# Mutating a minibinder against a ricin-type beta-trefoil lectin domain

The target is a ricin-type beta-trefoil lectin domain-like protein.

Target sequence: MKKYKVMLAAGVMTVASASVYAQIRENSYAIVNVVTGKVLRIKDANGQDGTPIVSYSAVNWKCVTWDFQQTKDGAYRLKSLFSEKTLGPSSDGKTLEEQTVANSSEEQVYEFIPAGNDTYFIKQRKKGLFVTPADENGTVDEPVLLQAKKNSDIQKWKLREQHPTM

Starting minibinder sequence: QLTPKELKELMEEAREDFEDFIEELEEKAKNAESPEEARRLRRLIATAKEKFLEMMREFEKLADEMSPADFRNLFKHFLKSQ

In silico complex, binder last:
């Protein structure tokens, strides 16, 4: 194999690898769906484990606001400003629910994969499933799903920095 | 999700509960064992009153996006944080 072919392949692979993870400044954000305009919320501001993560209207409230905590490898754990809990898969793996933080759990780690125009696909690391609203209308209080990648705007999210007092 | 009637009833209940909470704090300030504690409690009372009014204004603005459970959970959290 010629030496310059190996060097070019390594260079290309390095550049491609660098584009996988977002560079999101650690701060507090609402997570807004590109299609529905709805945000991720702990249902009814309920701080109990097992509370569904639902679609809700975009408000400046702690119960729709997440503290983004970067892992060493550039993924994120998300902590609710309201309950100080996080989100992970329900027992059947189909929906997201509120959970007590478990720092050893990969089920509570999310990859924010750039999708253009400051949008992201949000991948739950352990299962490789994507955060997805229950429908394209963004029905309020419908549980948010974990689904296989659809390559669709319905799986794209924007981050809105906010600092709610309630 | 909150009707005008539900909002009015929940806000009145919250005001009554908040007044009771403030009354307890005022009694503690009156019976404080030091001037420093009395002053601390009086500042806490003033701040809590300002925050309560701000919260009620926000709930009025957003009533059509709230449920009764929302109102109760947000208010309970507010009281606990004071």

All structures and effects on binding here are computed, not measured, and may be mistaken.

## N73T

Computed binding goes down with N73T. In the starting design, which is the first working design, N73 on helix 3 hydrogen bonds to the backbone of target D44 and rests against target A45. Threonine is shorter and may not reach that backbone. The candidate has no reliable placement on the target, so its own contacts are unknown.

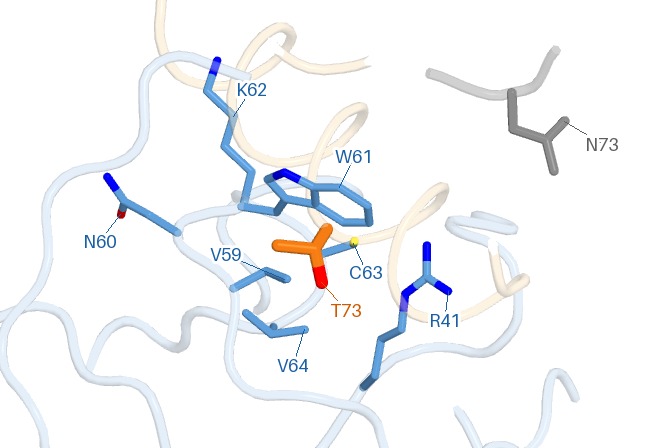
N73T overlaid on the working design's pose, with the old side chain gray, the new one orange and target residues, including R41, W61 and K62, blue. Throughout, dashed lines are the polar contacts of just the one model drawn; the text goes by what most predictions agree on, which may be fewer bonds.

## Q1I

Q1I is disfavored by the calculation. The binder's first residue only grazes target V140 and D141, and the candidate's binding mode is uncertain. Isoleucine offers nothing to an aspartate, but so faint a contact explains little.

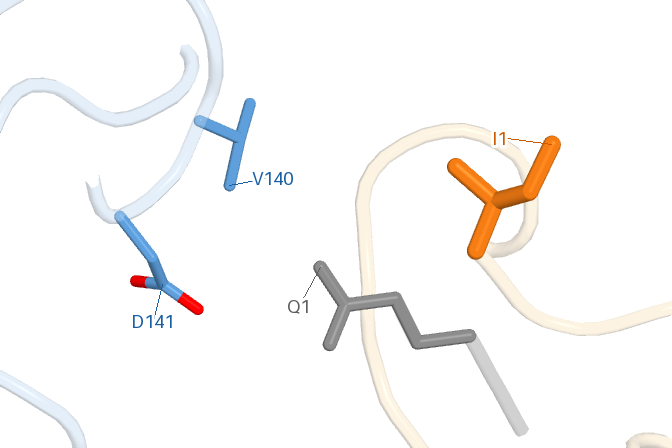
Q1I beside target V140 and D141.

## M66Y

With M66Y, computed binding drops. Binder M66, in the loop between helices 2 and 3, lies against target W61. A flexible methionine can mold itself to a tryptophan ring, whereas a rigid tyrosine may not fit the same space. No dependable pose emerges to test this.

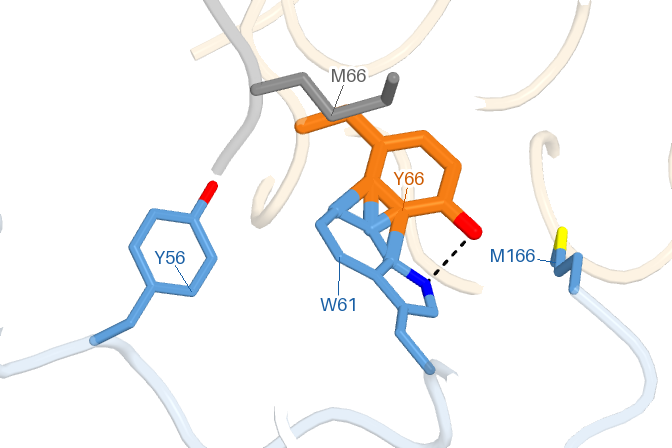
M66Y with target Y56, W61 and M166.

## M66R and L74V

The calculation disfavors M66R with L74V and cannot settle how the candidate docks. Both original residues touch target W61, and L74, on helix 3, also meets target A45 and F82. Arginine brings charge to this nonpolar patch and valine shortens the reach into it. Either could be responsible.

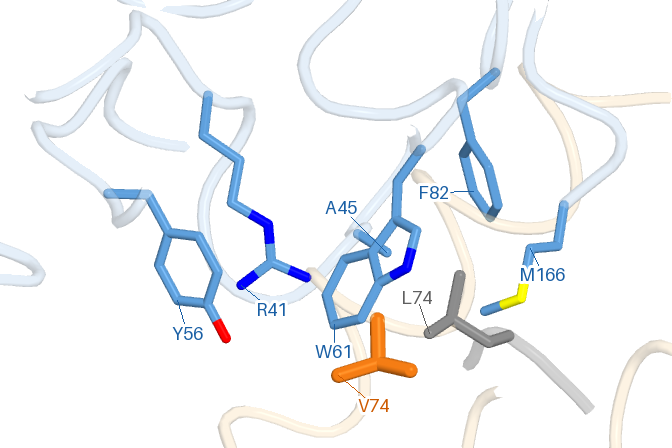
L74V overlaid on the working design's pose, near target A45, W61 and F82.

## D70F and N73F

Together, D70F and N73F lower computed binding. D70, on helix 3, forms a salt bridge with target R41, though it also sits against the like-charged target D44. Phenylalanines can make neither that bridge nor N73's hydrogen bond to the target backbone. The pose is unresolved, and the two effects cannot be separated.

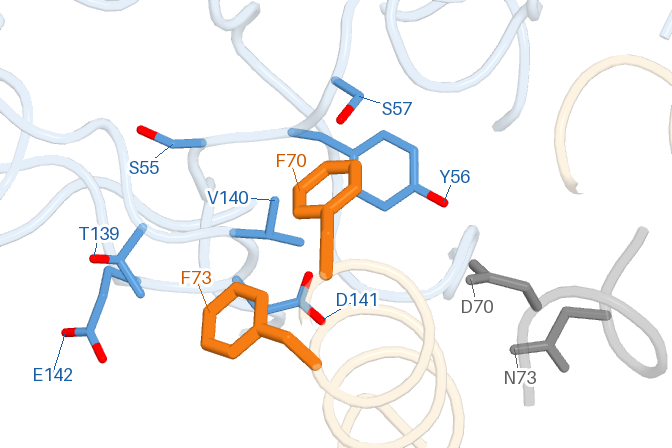
D70F and N73F overlaid on the working design's pose, with target Y56, S57, V140 and D141 among the residues drawn.

## L74Y

L74Y sends computed binding down and leaves the docking in doubt. The binder's leucine nestles among target A45, W61 and F82. Tyrosine might seem a match for aromatic neighbors, but its stiff ring and hydroxyl are perhaps hard to accommodate there.

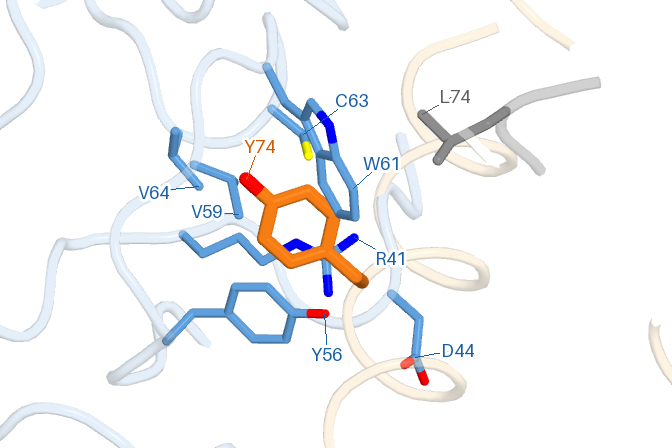
L74Y overlaid on the working design's pose, near target R41, Y56 and W61.

## Q1N and F59E

The candidate carrying Q1N and F59E is disfavored by the calculation, and its position on the target is unclear. Binder Q1 contributes little contact, while F59, on helix 2, leans on target M166. Replacing a nonpolar ring with a carboxylate is a plausible cost, although neither mutation is tested alone.

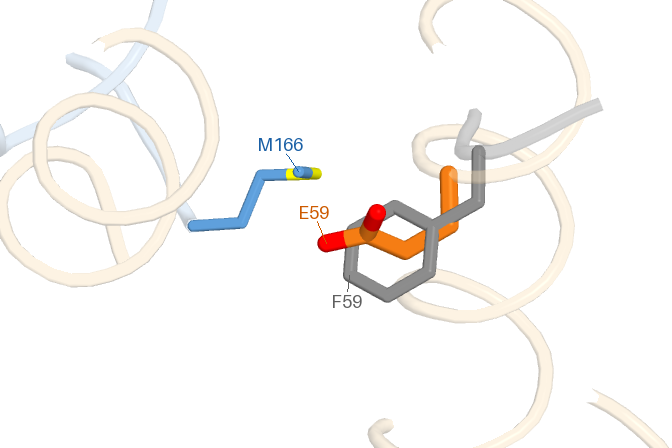
F59E overlaid on the working design's pose, beside target M166.

## E65T

Computed binding falls with E65T. Binder E65, in the loop after helix 2, lies along target Y56, makes a backbone hydrogen bond with it and also hydrogen bonds to target S57. A short, branched threonine may fail to span both residues, though the model is too uncertain to show this.

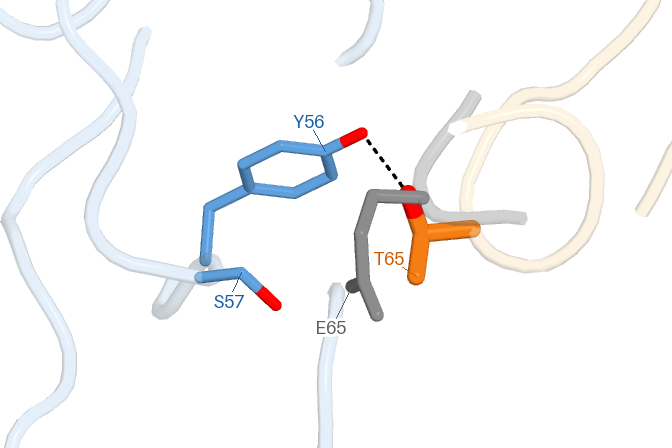
E65T with target Y56 and S57.

## S67N and D70R

S67N plus D70R is disfavored by the calculation, with no trustworthy complex to inspect. Binder S67, in the same loop, hydrogen bonds to target D44, and the longer asparagine could spoil that geometry. Arginine at 70 would face target R41 with a like charge. Either or both may matter.

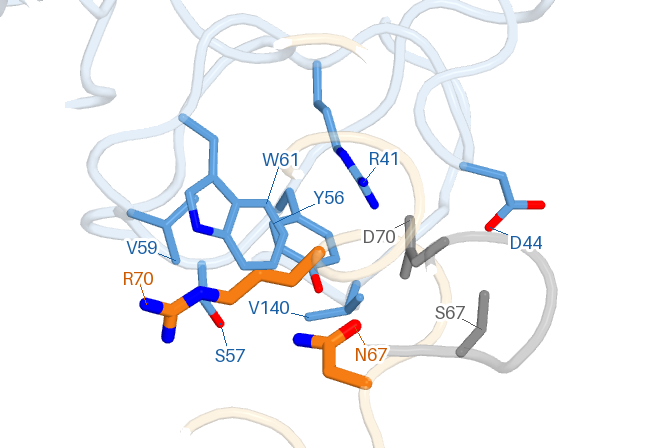
S67N and D70R overlaid on the working design's pose, near target R41 and D44.

## E58Y

For E58Y, computed binding goes down. E58, on the binder's helix 2, touches target M166. An aromatic ring can be a good partner for methionine, yet this candidate gets no firm placement, and the contacts do not say why.

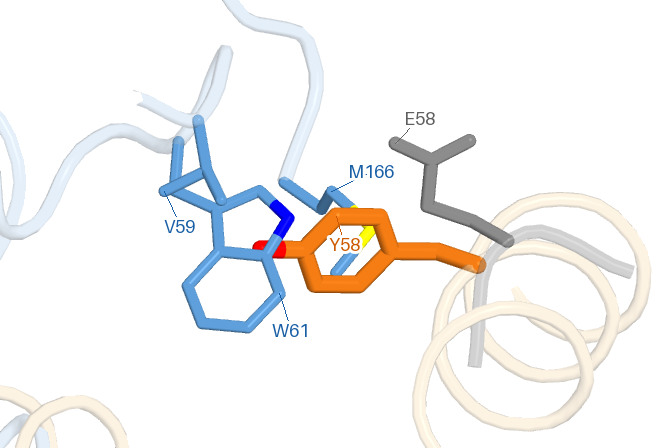
E58Y overlaid on the working design's pose, with target V59, W61 and M166.

## E65F

The calculation disfavors E65F. Phenylalanine could in principle stack on target Y56, but its side chain cannot hydrogen bond to target S57. The pose is again doubtful. Taken with E65T, this suggests that the site suits a side chain that is both long and polar.

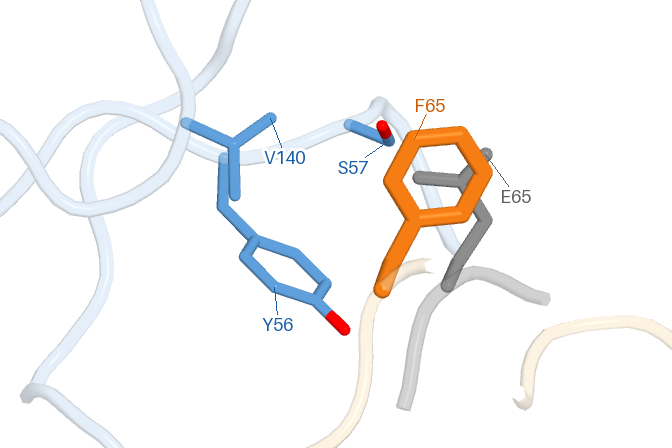
E65F with target Y56, S57 and V140.

## D70K

D70K reduces computed binding and yields no convincing docking. Lysine might pair with target D44, but it gives up the salt bridge to target R41 and puts a positive charge beside that arginine. The result suggests that R41 is the more important neighbor for choosing a charge here.

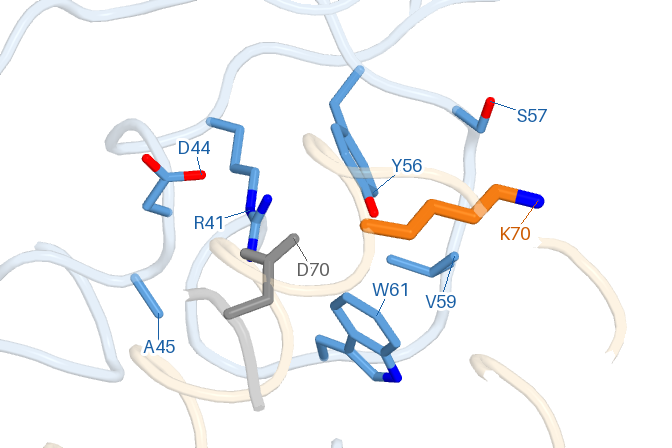
D70K overlaid on the working design's pose, near target R41, D44 and A45.

## N73K and L74V

Combining N73K with L74V brings computed binding down. On helix 3, lysine may not reproduce the asparagine's bond to the target D44 backbone, and valine offers less surface to target A45, W61 and F82. The binding mode is unsettled, and neither mutation can be singled out.

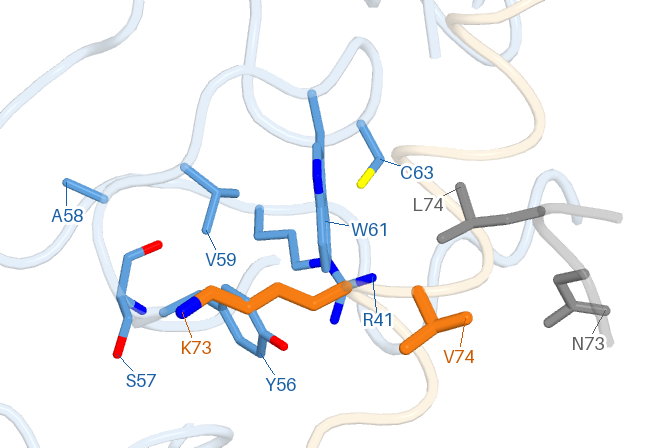
N73K and L74V overlaid on the working design's pose, near target R41, Y56 and W61.

## S67T

Computed binding goes up sharply with S67T. Threonine keeps the hydroxyl, and with it the hydrogen bond to target D44. Its extra methyl group may steady the binder's loop or add a little packing, but the contacts are essentially unchanged and do not explain so large a gain. This candidate becomes the working design.

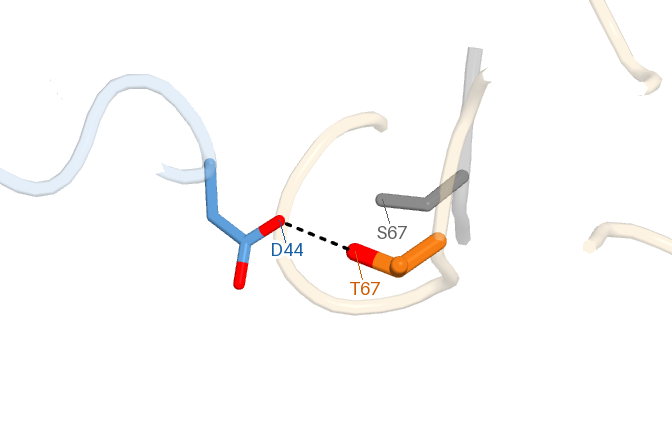
S67T beside target D44.

## Q1K and L62I

Q1K with L62I is favored by the calculation. Where binder Q1 only brushes target D141, K1 forms a salt bridge with it. On helix 2, L62 contacts target V59 and W61, while I62 keeps W61 and trades V59 for target Y56. The charge pair, the shifted packing or both could account for the gain. Both mutations join S67T in the working design.

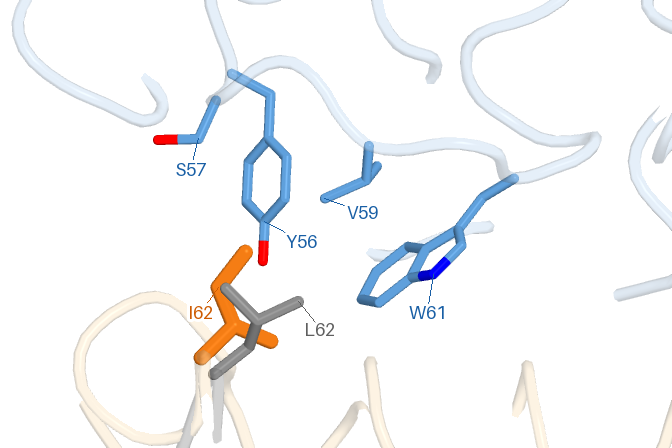
L62I with target Y56, S57, V59 and W61.

## D70L and L74M

With D70L and L74M, computed binding stays about level. Binder L70 rests on target D44 and A45, shedding both the repulsion from D44 and the salt bridge to target R41. L74 in the working design touches target A45 and W61, and M74 extends this to target F82 and M166. Gains and losses may offset each other. The working design is unchanged.

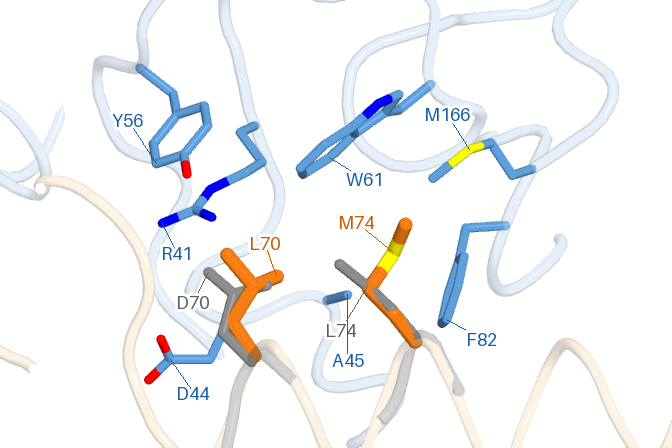
D70L and L74M with target R41, D44, A45, W61, F82 and M166.

## L74M

On its own, L74M raises computed binding. Binder M74 keeps target A45 and W61 and reaches target M166, although binder F59 loses its contact with M166. A long, flexible side chain seems to suit this patch better than leucine or a rigid tyrosine. Since the same mutation gives no net gain alongside D70L, the aspartate at 70 appears worth keeping, probably for its salt bridge. L74M enters the working design.

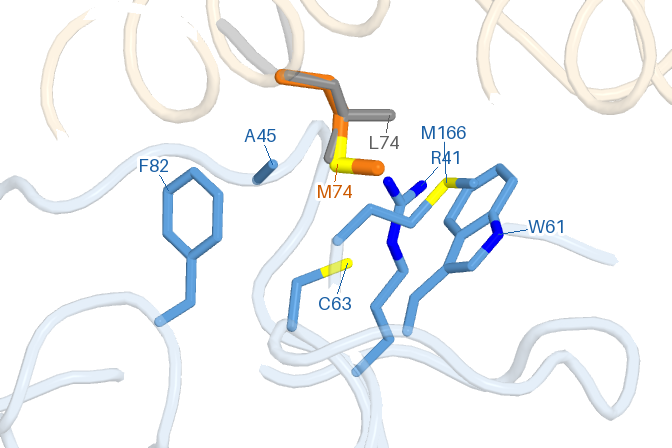
L74M with target residues including A45, W61, F82 and M166.

## The resulting design

The best design carries Q1K, L62I, S67T and L74M. Its computed binding is far above that of the start, and its interface is predicted with confidence.

Final sequence: KLTPKELKELMEEAREDFEDFIEELEEKAKNAESPEEARRLRRLIATAKEKFLEMMREFEKIADEMTPADFRNMFKHFLKSQ

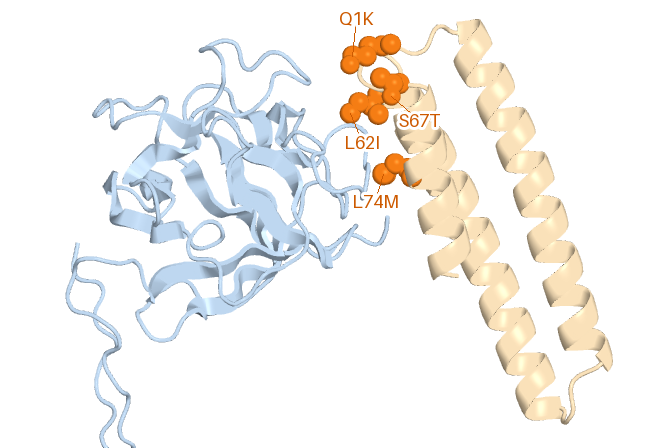
The whole final complex, with the target pale blue, the binder pale orange and side chains that differ from the start as orange spheres.

## What this target wants from a binder

The predictions favor a close-fitting, mostly nonpolar cover for target W61, supplied by binder E58, F59, I62, M66 and M74. Next to it, binder M55, E58 and M74 meet target M166, and H77 lies against target F82 and hydrogen bonds to its backbone. Flexible methionine is preferred at 66 and 74, and tyrosine is disfavored at both, as it is at 58.

Around this patch, the predictions favor specific polar partners. Binder T67 offers a hydroxyl to target D44, and the change from serine gives the largest computed gain. N73 bonds to that aspartate's backbone, D70 pairs with target R41, and the long, polar E65 spans target Y56 and S57. K1 pairs with target D141, though its benefit cannot be separated from that of I62.

On this evidence, avoid lysine or leucine at 70, threonine or phenylalanine at 65, threonine at 73 and isoleucine at 1. Charges at 59 and 66 and valine at 74 are also suspect, but appear only in paired mutations. The disfavored candidates all lack a reliable pose and come from the starting design, so the reasons offered for them remain inferences.